# Side-chain substitutions in a nanobody against a colicin immunity protein

A surface that mixes charged, small polar and hydrophobic side chains poses a chemical problem: a binder must cover the nonpolar patches without depriving the polar groups of partners. The site considered here, formed by helices and loops of a colicin immunity protein from Enterobacterales, presented such a mixture to a nanobody of 115 residues.

Target sequence: MSMKLIEIAQALLDSKLTADEYESQYLNVWRKERDDGTLRNDSNDVGYCAAELFSLADCYTSSPNRDGSDLDENELKIEVKKTLEKYNFLKKE

Starting nanobody: QLQLVESGGGLVQAGGSMRLSCAASRNFGDTTLGWHRQAPGKQRELVAKIVTEAPLRADSVKGRFTISRDNTKNTVYLQMNSLKVEDTAVYYCAALVSRNAREYWGQGTQVTVSS

Predicted structure:
Amino acid sequence: MSMKLIEIAQALLDSKLTADEYESQYLNVWRKERDDGTLRNDSNDVGYCAAELFSLADCYTSSPNRDGSDLDENELKIEVKKTLEKYNFLKKE
Amino acid sequence: QLQLVESGGGLVQAGGSMRLSCAASRNFGDTTLGWHRQAPGKQRELVAKIVTEAPLRADSVKGRFTISRDNTKNTVYLQMNSLKVEDTAVYYCAALVSRNAREYWGQGTQVTVSS
């Protein structure tokens, strides 16, 4: 199991990463952990949380041509916060 | 082995409403659930999706269609209001399971909007 994906999402909420940096870093780590089998061992809250955070990153776009089926940066942050709260990974403010 | 079964389609008059249901064979909290449609002679297009708990809708159906999820029944719904003849299509339920990058599709349900 890897808390690295959770920490990337926490850094987004702490404004240590932009939404674009979050998307890039999250997807890169996700693909690596998928390919090396790390995600297959995640049968717990870390694994579920990381999968939901991936889905949020996948729906994010900075494109000016986005439509209502995409997330912008503010919407992404809102949903990332909700997901971290759901699994009790939200850092104390 | 995730199975998706659509229901609720049929014939409806323009201006009417219809609700589609998609029942999933098991609980999955790590998926993007959505509805796509394919009109005769056209490419399949996204209509609406729920990413985690966030409902998102394509601009073409904004204000008319609402997607919702009942996790206790493993079911996603598409409420379609103010239906137009151009909404006539086969509507497909889809799930993207992020953990294994697999897409799962239902068999489709026909929606026909008559003038």

All structures and changes in binding described here were predicted by computation, and none was measured. Each variant was compared with the parent sequence, meaning the best design up to that point. Numbering runs sequentially along each chain, not by an antibody scheme, and residues belong to the binder unless assigned to the target.

## Gly29 to Arg and Ser98 to Ala

Judged against the starting design, Gly29 to Arg in CDR1 with Ser98 to Ala in CDR3 improved predicted binding. The start could not be placed reliably on the target. In the variant, Arg29 lay against target Tyr48 and hydrogen-bonded to target Tyr87, while Ala98 met target Ala51 and Phe54. Their contributions could not be separated, and both were carried forward.

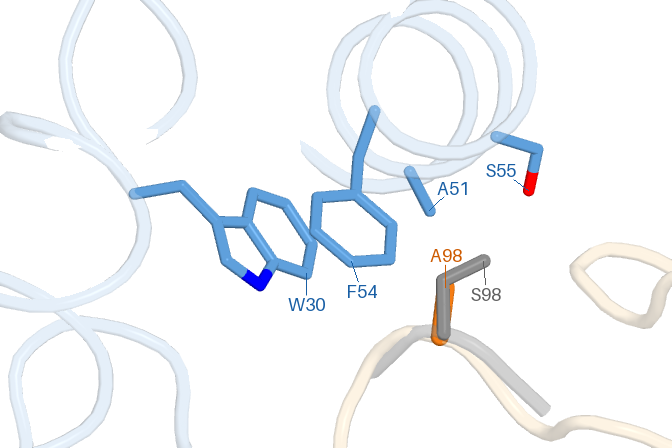
Ser98 to Ala, with the old side chain in gray, the new in orange, and target Trp30, Ala51, Phe54 and Ser55 in blue. These views use one predicted model apiece and draw its polar contacts as dashes; only those that persist from model to model count as bonds in the text.

## Arg99 to Ser

For Arg99 to Ser in CDR3, the computed verdict was a loss. Arginine had donated hydrogen bonds to the backbone of target Asp42 and Gly47, which serine was probably too short to reach. No dependable binding mode emerged, and Arg99 stayed.

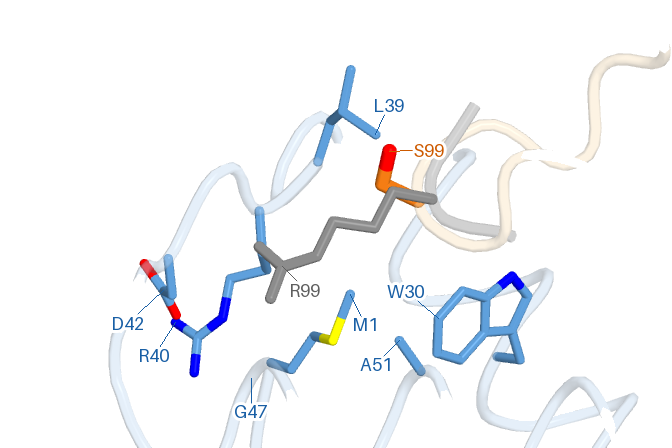
Arg99 to Ser, with target Leu39, Asp42 and Gly47.

## Val51 to Leu and Ala101 to Asp

The predicted outcome of Val51 to Leu in CDR2 with Ala101 to Asp in CDR3 was a loss of affinity. Val51 had nestled against target Ser55, Leu56 and Cys59, whereas Ala101 only grazed target Arg34. The variant's placement was uncertain, perhaps because leucine crowded a snug fit or aspartate was costly to desolvate. Neither was kept.

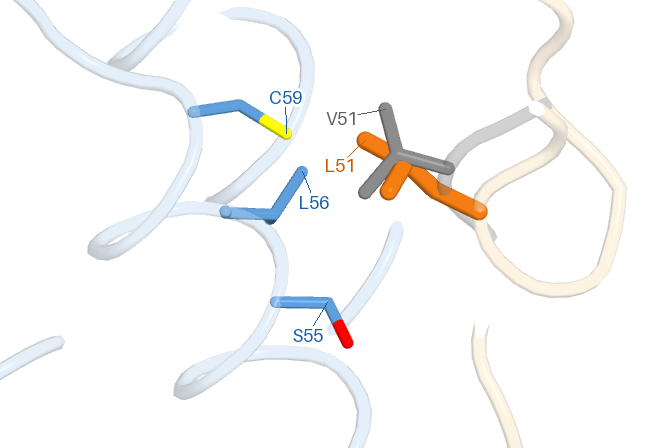
Val51 to Leu, with target Ser55, Leu56 and Cys59.

## Thr52 to Val

On examination, Thr52 to Val in CDR2 was predicted to enhance binding. Both side chains rested on target Glu52 and Leu56, so no new contact explained the gain. Valine has nearly the shape of threonine, with a methyl in place of the hydroxyl, and may have better suited the neighboring leucine. Val52 joined the parent sequence.

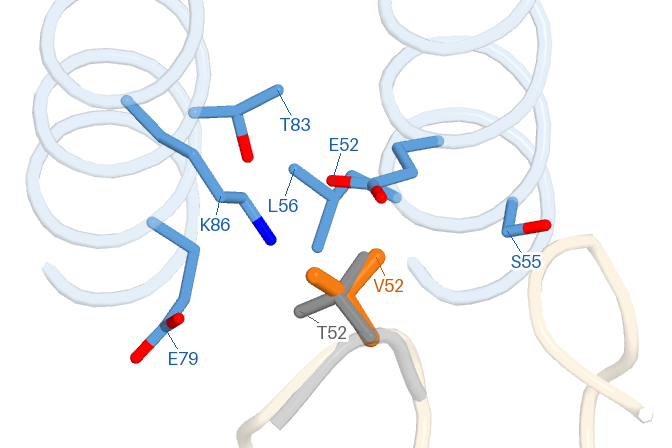
Thr52 to Val, with target Glu52, Ser55 and Leu56.

## Ala101 to Ile

With Ala101 to Ile, modelled binding suffered greatly. Alanine had merely brushed target Arg34, and the variant had no trustworthy pose. So marginal a contact did not explain the loss, although the larger side chain may have fitted poorly in this particular parent sequence. The substitution was set aside.

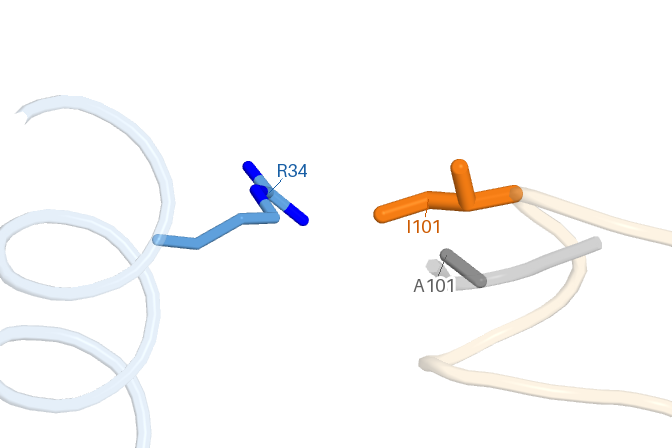
Ala101 to Ile, laid onto the earlier design's pose, with target Arg34.

## Asp30 to Phe

Relative to the parent sequence, Asp30 to Phe in CDR1 conferred improved predicted binding. Aspartate had scarcely reached target Ala51, and phenylalanine made no persistent contact. The adjacent Thr31, however, now packed against target Ala51 and Glu52 and hydrogen-bonded to target Ser55, while Lys49 lost its hydrogen bond to the backbone of target Ser69. The benefit therefore seemed indirect, possibly a reseating of the loop. Phe30 was retained.

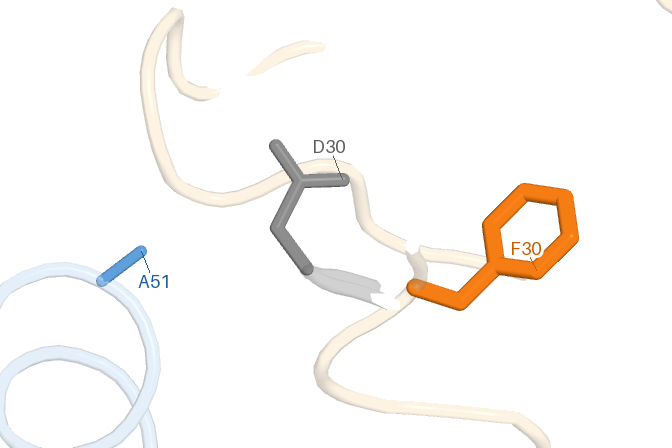
Asp30 to Phe, with target Ala51.

## Ala54 to Met and Arg57 to Glu

The computed verdict on Ala54 to Met with Arg57 to Glu, both in CDR2, was a large loss. Ala54 had touched target Glu79, and Arg57 had formed backbone-to-backbone hydrogen bonds with target Gly68 and Ser69. The variant could not be positioned with confidence and was dropped. Backbone bonds do not require arginine, so the cause may have been methionine's bulk or added negative charge near an acidic target loop.

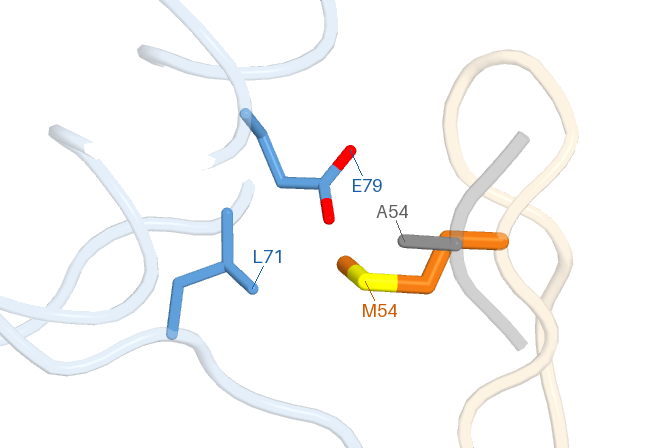
Ala54 to Met, with target Leu71 and Glu79.

## Leu96 to Val

For Leu96 to Val in CDR3, the predicted outcome was essentially no change in affinity. Leucine had only skimmed target Ser55, and valine made no lasting contact, so there was apparently little to lose. The parent sequence kept Leu96.

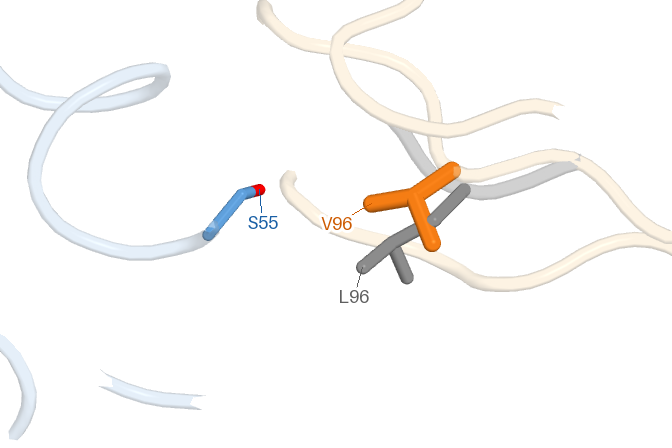
Leu96 to Val, with target Ser55.

## Ala54 to Tyr and Ala98 to Trp

Examined together, Ala54 to Tyr and Ala98 to Trp were predicted to reduce binding sharply. Tyr54 kept the contact with target Glu79 and added target Leu71. Trp98 pressed against target Trp30 and Ala51, where alanine had by now only grazed the latter, and Lys49 regained its bond to target Ser69.

However, Val52 parted from target Leu56, and Glu53 lost its salt bridge to target Lys86. One or both rings may have shifted the binder, gaining new contacts at the expense of more valuable ones. Both were discarded.

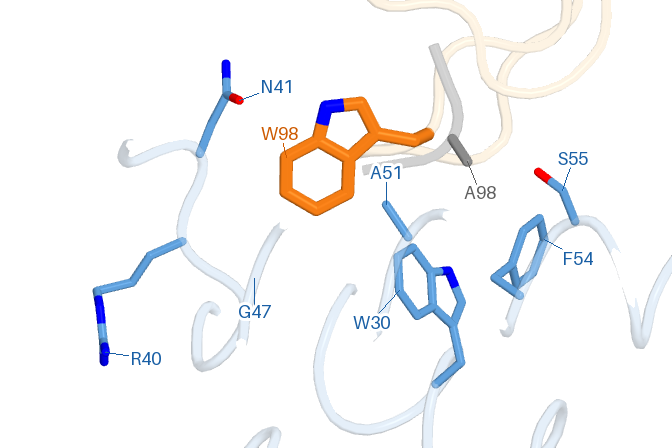
Ala98 to Trp, with target Trp30, Ala51 and Phe54.

## Leu56 to Ser

In the case of Leu56 to Ser in the binder's CDR2, expected binding suffered severely. Leucine had covered target Ser69 and Leu71, and a small polar side chain presumably could not replace that nonpolar surface. The complex became ill defined, and leucine stayed.

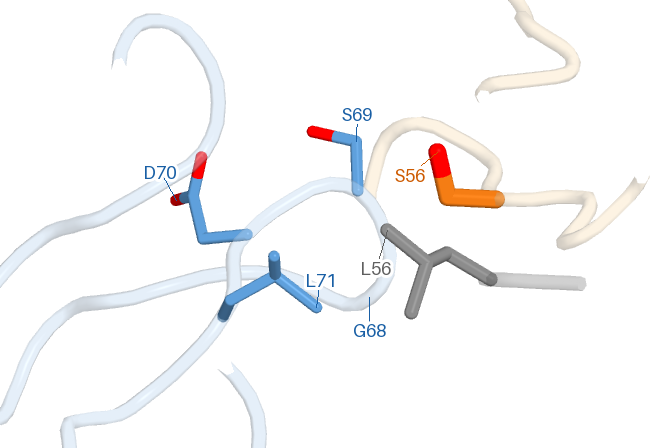
Binder Leu56 to Ser, with target Gly68, Ser69, Asp70 and Leu71.

## Glu53 to Arg and Arg99 to Ser

Judged against the parent sequence, Glu53 to Arg in CDR2 with Arg99 to Ser greatly diminished predicted binding. Glu53 had paired with target Lys86, while Arg99 at this stage only brushed target Leu39 and Asp42. No reliable pose remained. Charge reversal opposite a lysine was a plausible cause, but Ser99 had been unfavorable alone and may have contributed. Neither was adopted.

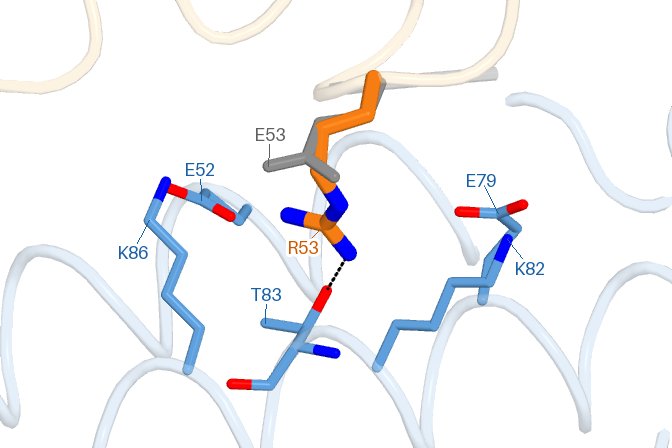
Glu53 to Arg, with target Glu79, Lys82 and Lys86.

## Leu56 to Gly

For binder Leu56 to Gly, the verdict was a large predicted loss. Glycine left no side chain to lay against target Ser69 and Leu71 and may also have loosened CDR2. The variant found no convincing orientation and was not kept.

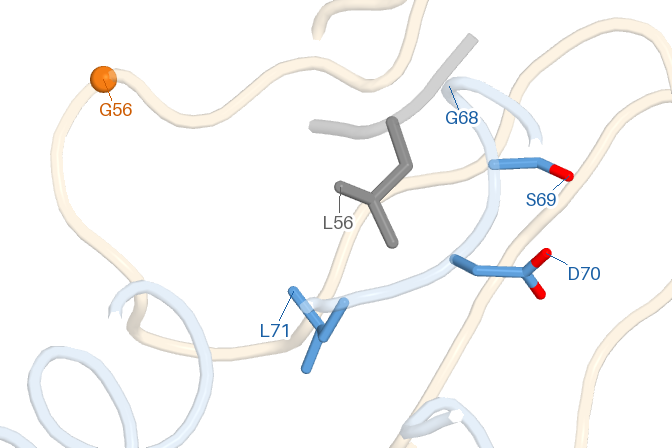
Binder Leu56 to Gly, superimposed on the earlier design's pose, with target Ser69 and Leu71.

## Leu56 to Phe and Ala98 to Gly

The predicted outcome of binder Leu56 to Phe with Ala98 to Gly was a steep loss of affinity. Leucine's packing against target Ser69 and Leu71 and alanine's light touch on target Ala51 gave way to an uncertain complex. A flat ring may have fitted worse than branched leucine, or glycine may have made CDR3 too flexible. The parent sequence stood.

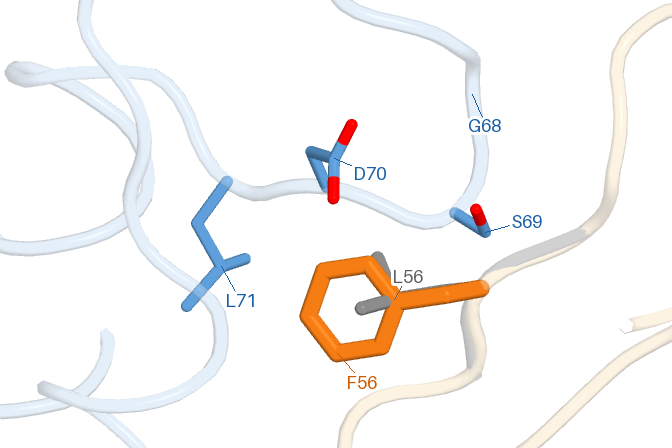
Binder Leu56 to Phe, laid onto the earlier design's pose, with target Ser69 and Leu71.

## Arg29 to Ile

When Arg29 to Ile was examined, the prediction was much reduced binding. Isoleucine preserved the packing against target Tyr48 but lost the hydrogen bond to target Tyr87. This suggested that arginine's charged tip mattered in addition to its aliphatic stem. Arg29 remained.

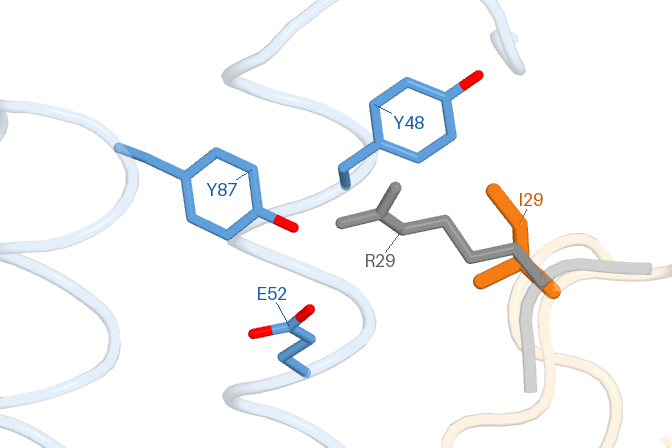
Arg29 to Ile, with target Tyr48, Glu52 and Tyr87.

## Arg29 to Val and Thr32 to Tyr

With Arg29 to Val and Thr32 to Tyr in CDR1, computed binding suffered heavily. Arg29 had engaged target Tyr48 and Tyr87, Thr32 had lightly touched target Ser55, and the variant could not be placed securely. Valine, like isoleucine, lacks a side-chain hydrogen-bond donor, though the bulk of Tyr32 may also have interfered. Both were rejected.

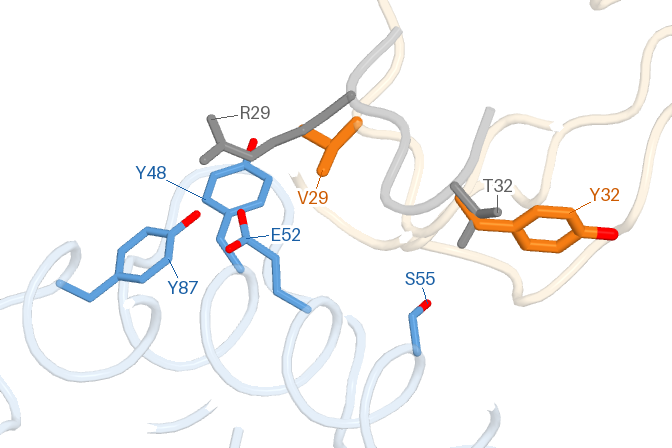
Arg29 to Val and Thr32 to Tyr, with target Tyr48, Glu52, Ser55 and Tyr87.

## Leu96 to Val and Ala101 to Ile

Compared with the parent sequence, Leu96 to Val with Ala101 to Ile conferred improved predicted binding. Val96 gave up leucine's faint contact with target Ser55. Where Ala101 had lacked a steady partner, Ile101 settled against target Trp30, Ala51 and Phe54, a nonpolar patch suited to an aliphatic side chain. Ala98 and Arg99 also gained packing against target Tyr48, and Arg99 hydrogen-bonded to target Asn44.

Val96 alone had been neutral in this parent sequence, so the gain needed Ile101. Yet Ile101 had been strongly unfavorable before Phe30 and Val96 were present. Either or both may have let CDR3 accommodate it. The two substitutions were carried forward.

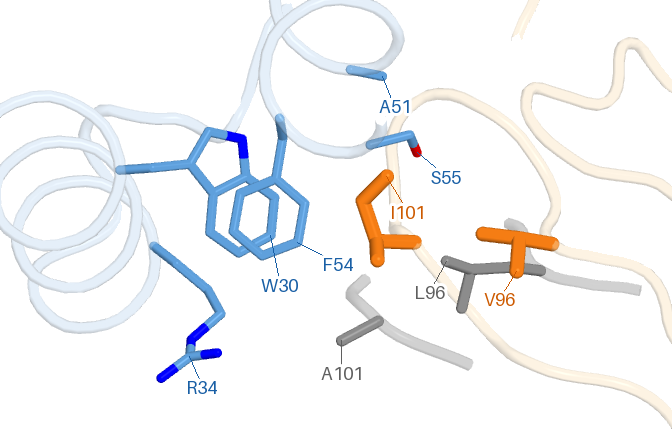
Ala101 to Ile and Leu96 to Val, with target Trp30, Ala51, Phe54 and Ser55.

## Thr31 to Ser

The computed verdict on Thr31 to Ser in CDR1 was a large loss. Threonine had fitted against target Ala51 and Glu52 while hydrogen-bonding to target Ser55, and the variant had no well-defined pose. Serine retains the hydroxyl, so the missing methyl had probably supplied packing or oriented that bond. Thr31 was kept.

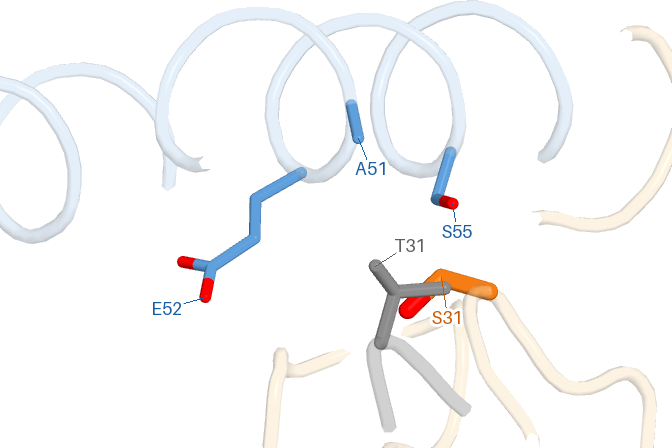
Thr31 to Ser, with target Ala51, Glu52 and Ser55.

## The resulting design and the target's preferences

The best design combined Gly29 to Arg, Asp30 to Phe, Thr52 to Val, Leu96 to Val, Ser98 to Ala and Ala101 to Ile. Its predicted binding was far better than that of the start, and its interface was modelled with moderate confidence.

Final nanobody: QLQLVESGGGLVQAGGSMRLSCAASRNFRFTTLGWHRQAPGKQRELVAKIVVEAPLRADSVKGRFTISRDNTKNTVYLQMNSLKVEDTAVYYCAAVVARNIREYWGQGTQVTVSS

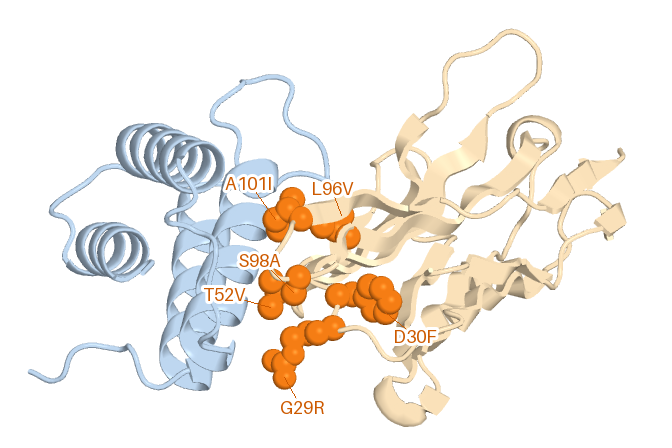
The whole complex, with the target in pale blue, the binder in pale orange and side chains differing from the start as orange spheres.

In CDR1, the predictions favored side chains that both pack and hydrogen-bond: Arg29 for target Tyr48 and Tyr87, and Thr31 for target Ala51, Glu52 and Ser55, with Phe30 apparently helping indirectly. In CDR3, they favored small Ala98 beside target Tyr48, long polar Arg99 reaching target Asn44, and Ile101 on the patch around target Trp30 and Phe54, the last only in the company of Phe30 and Val96.

In CDR2, the preferred pattern was compact, nonpolar Val51 and Val52 against target Leu56, acidic Glu53 opposite target Lys86, small Ala54 by target Glu79, and the binder's own Leu56 over target Ser69 and Leu71. The same target loop was held by the backbone of Arg57 and by framework Leu46 and Asp59, although Asp59 lay near the like charge of target Asp67.

The predictions argued against removing the polar tip at binder position 29 or shortening the side chains at 31, 56 and 99. Less certainly, because the evidence came from paired substitutions, they also disfavored charge reversal at 53 or 57 and bulky side chains at 54 or 98.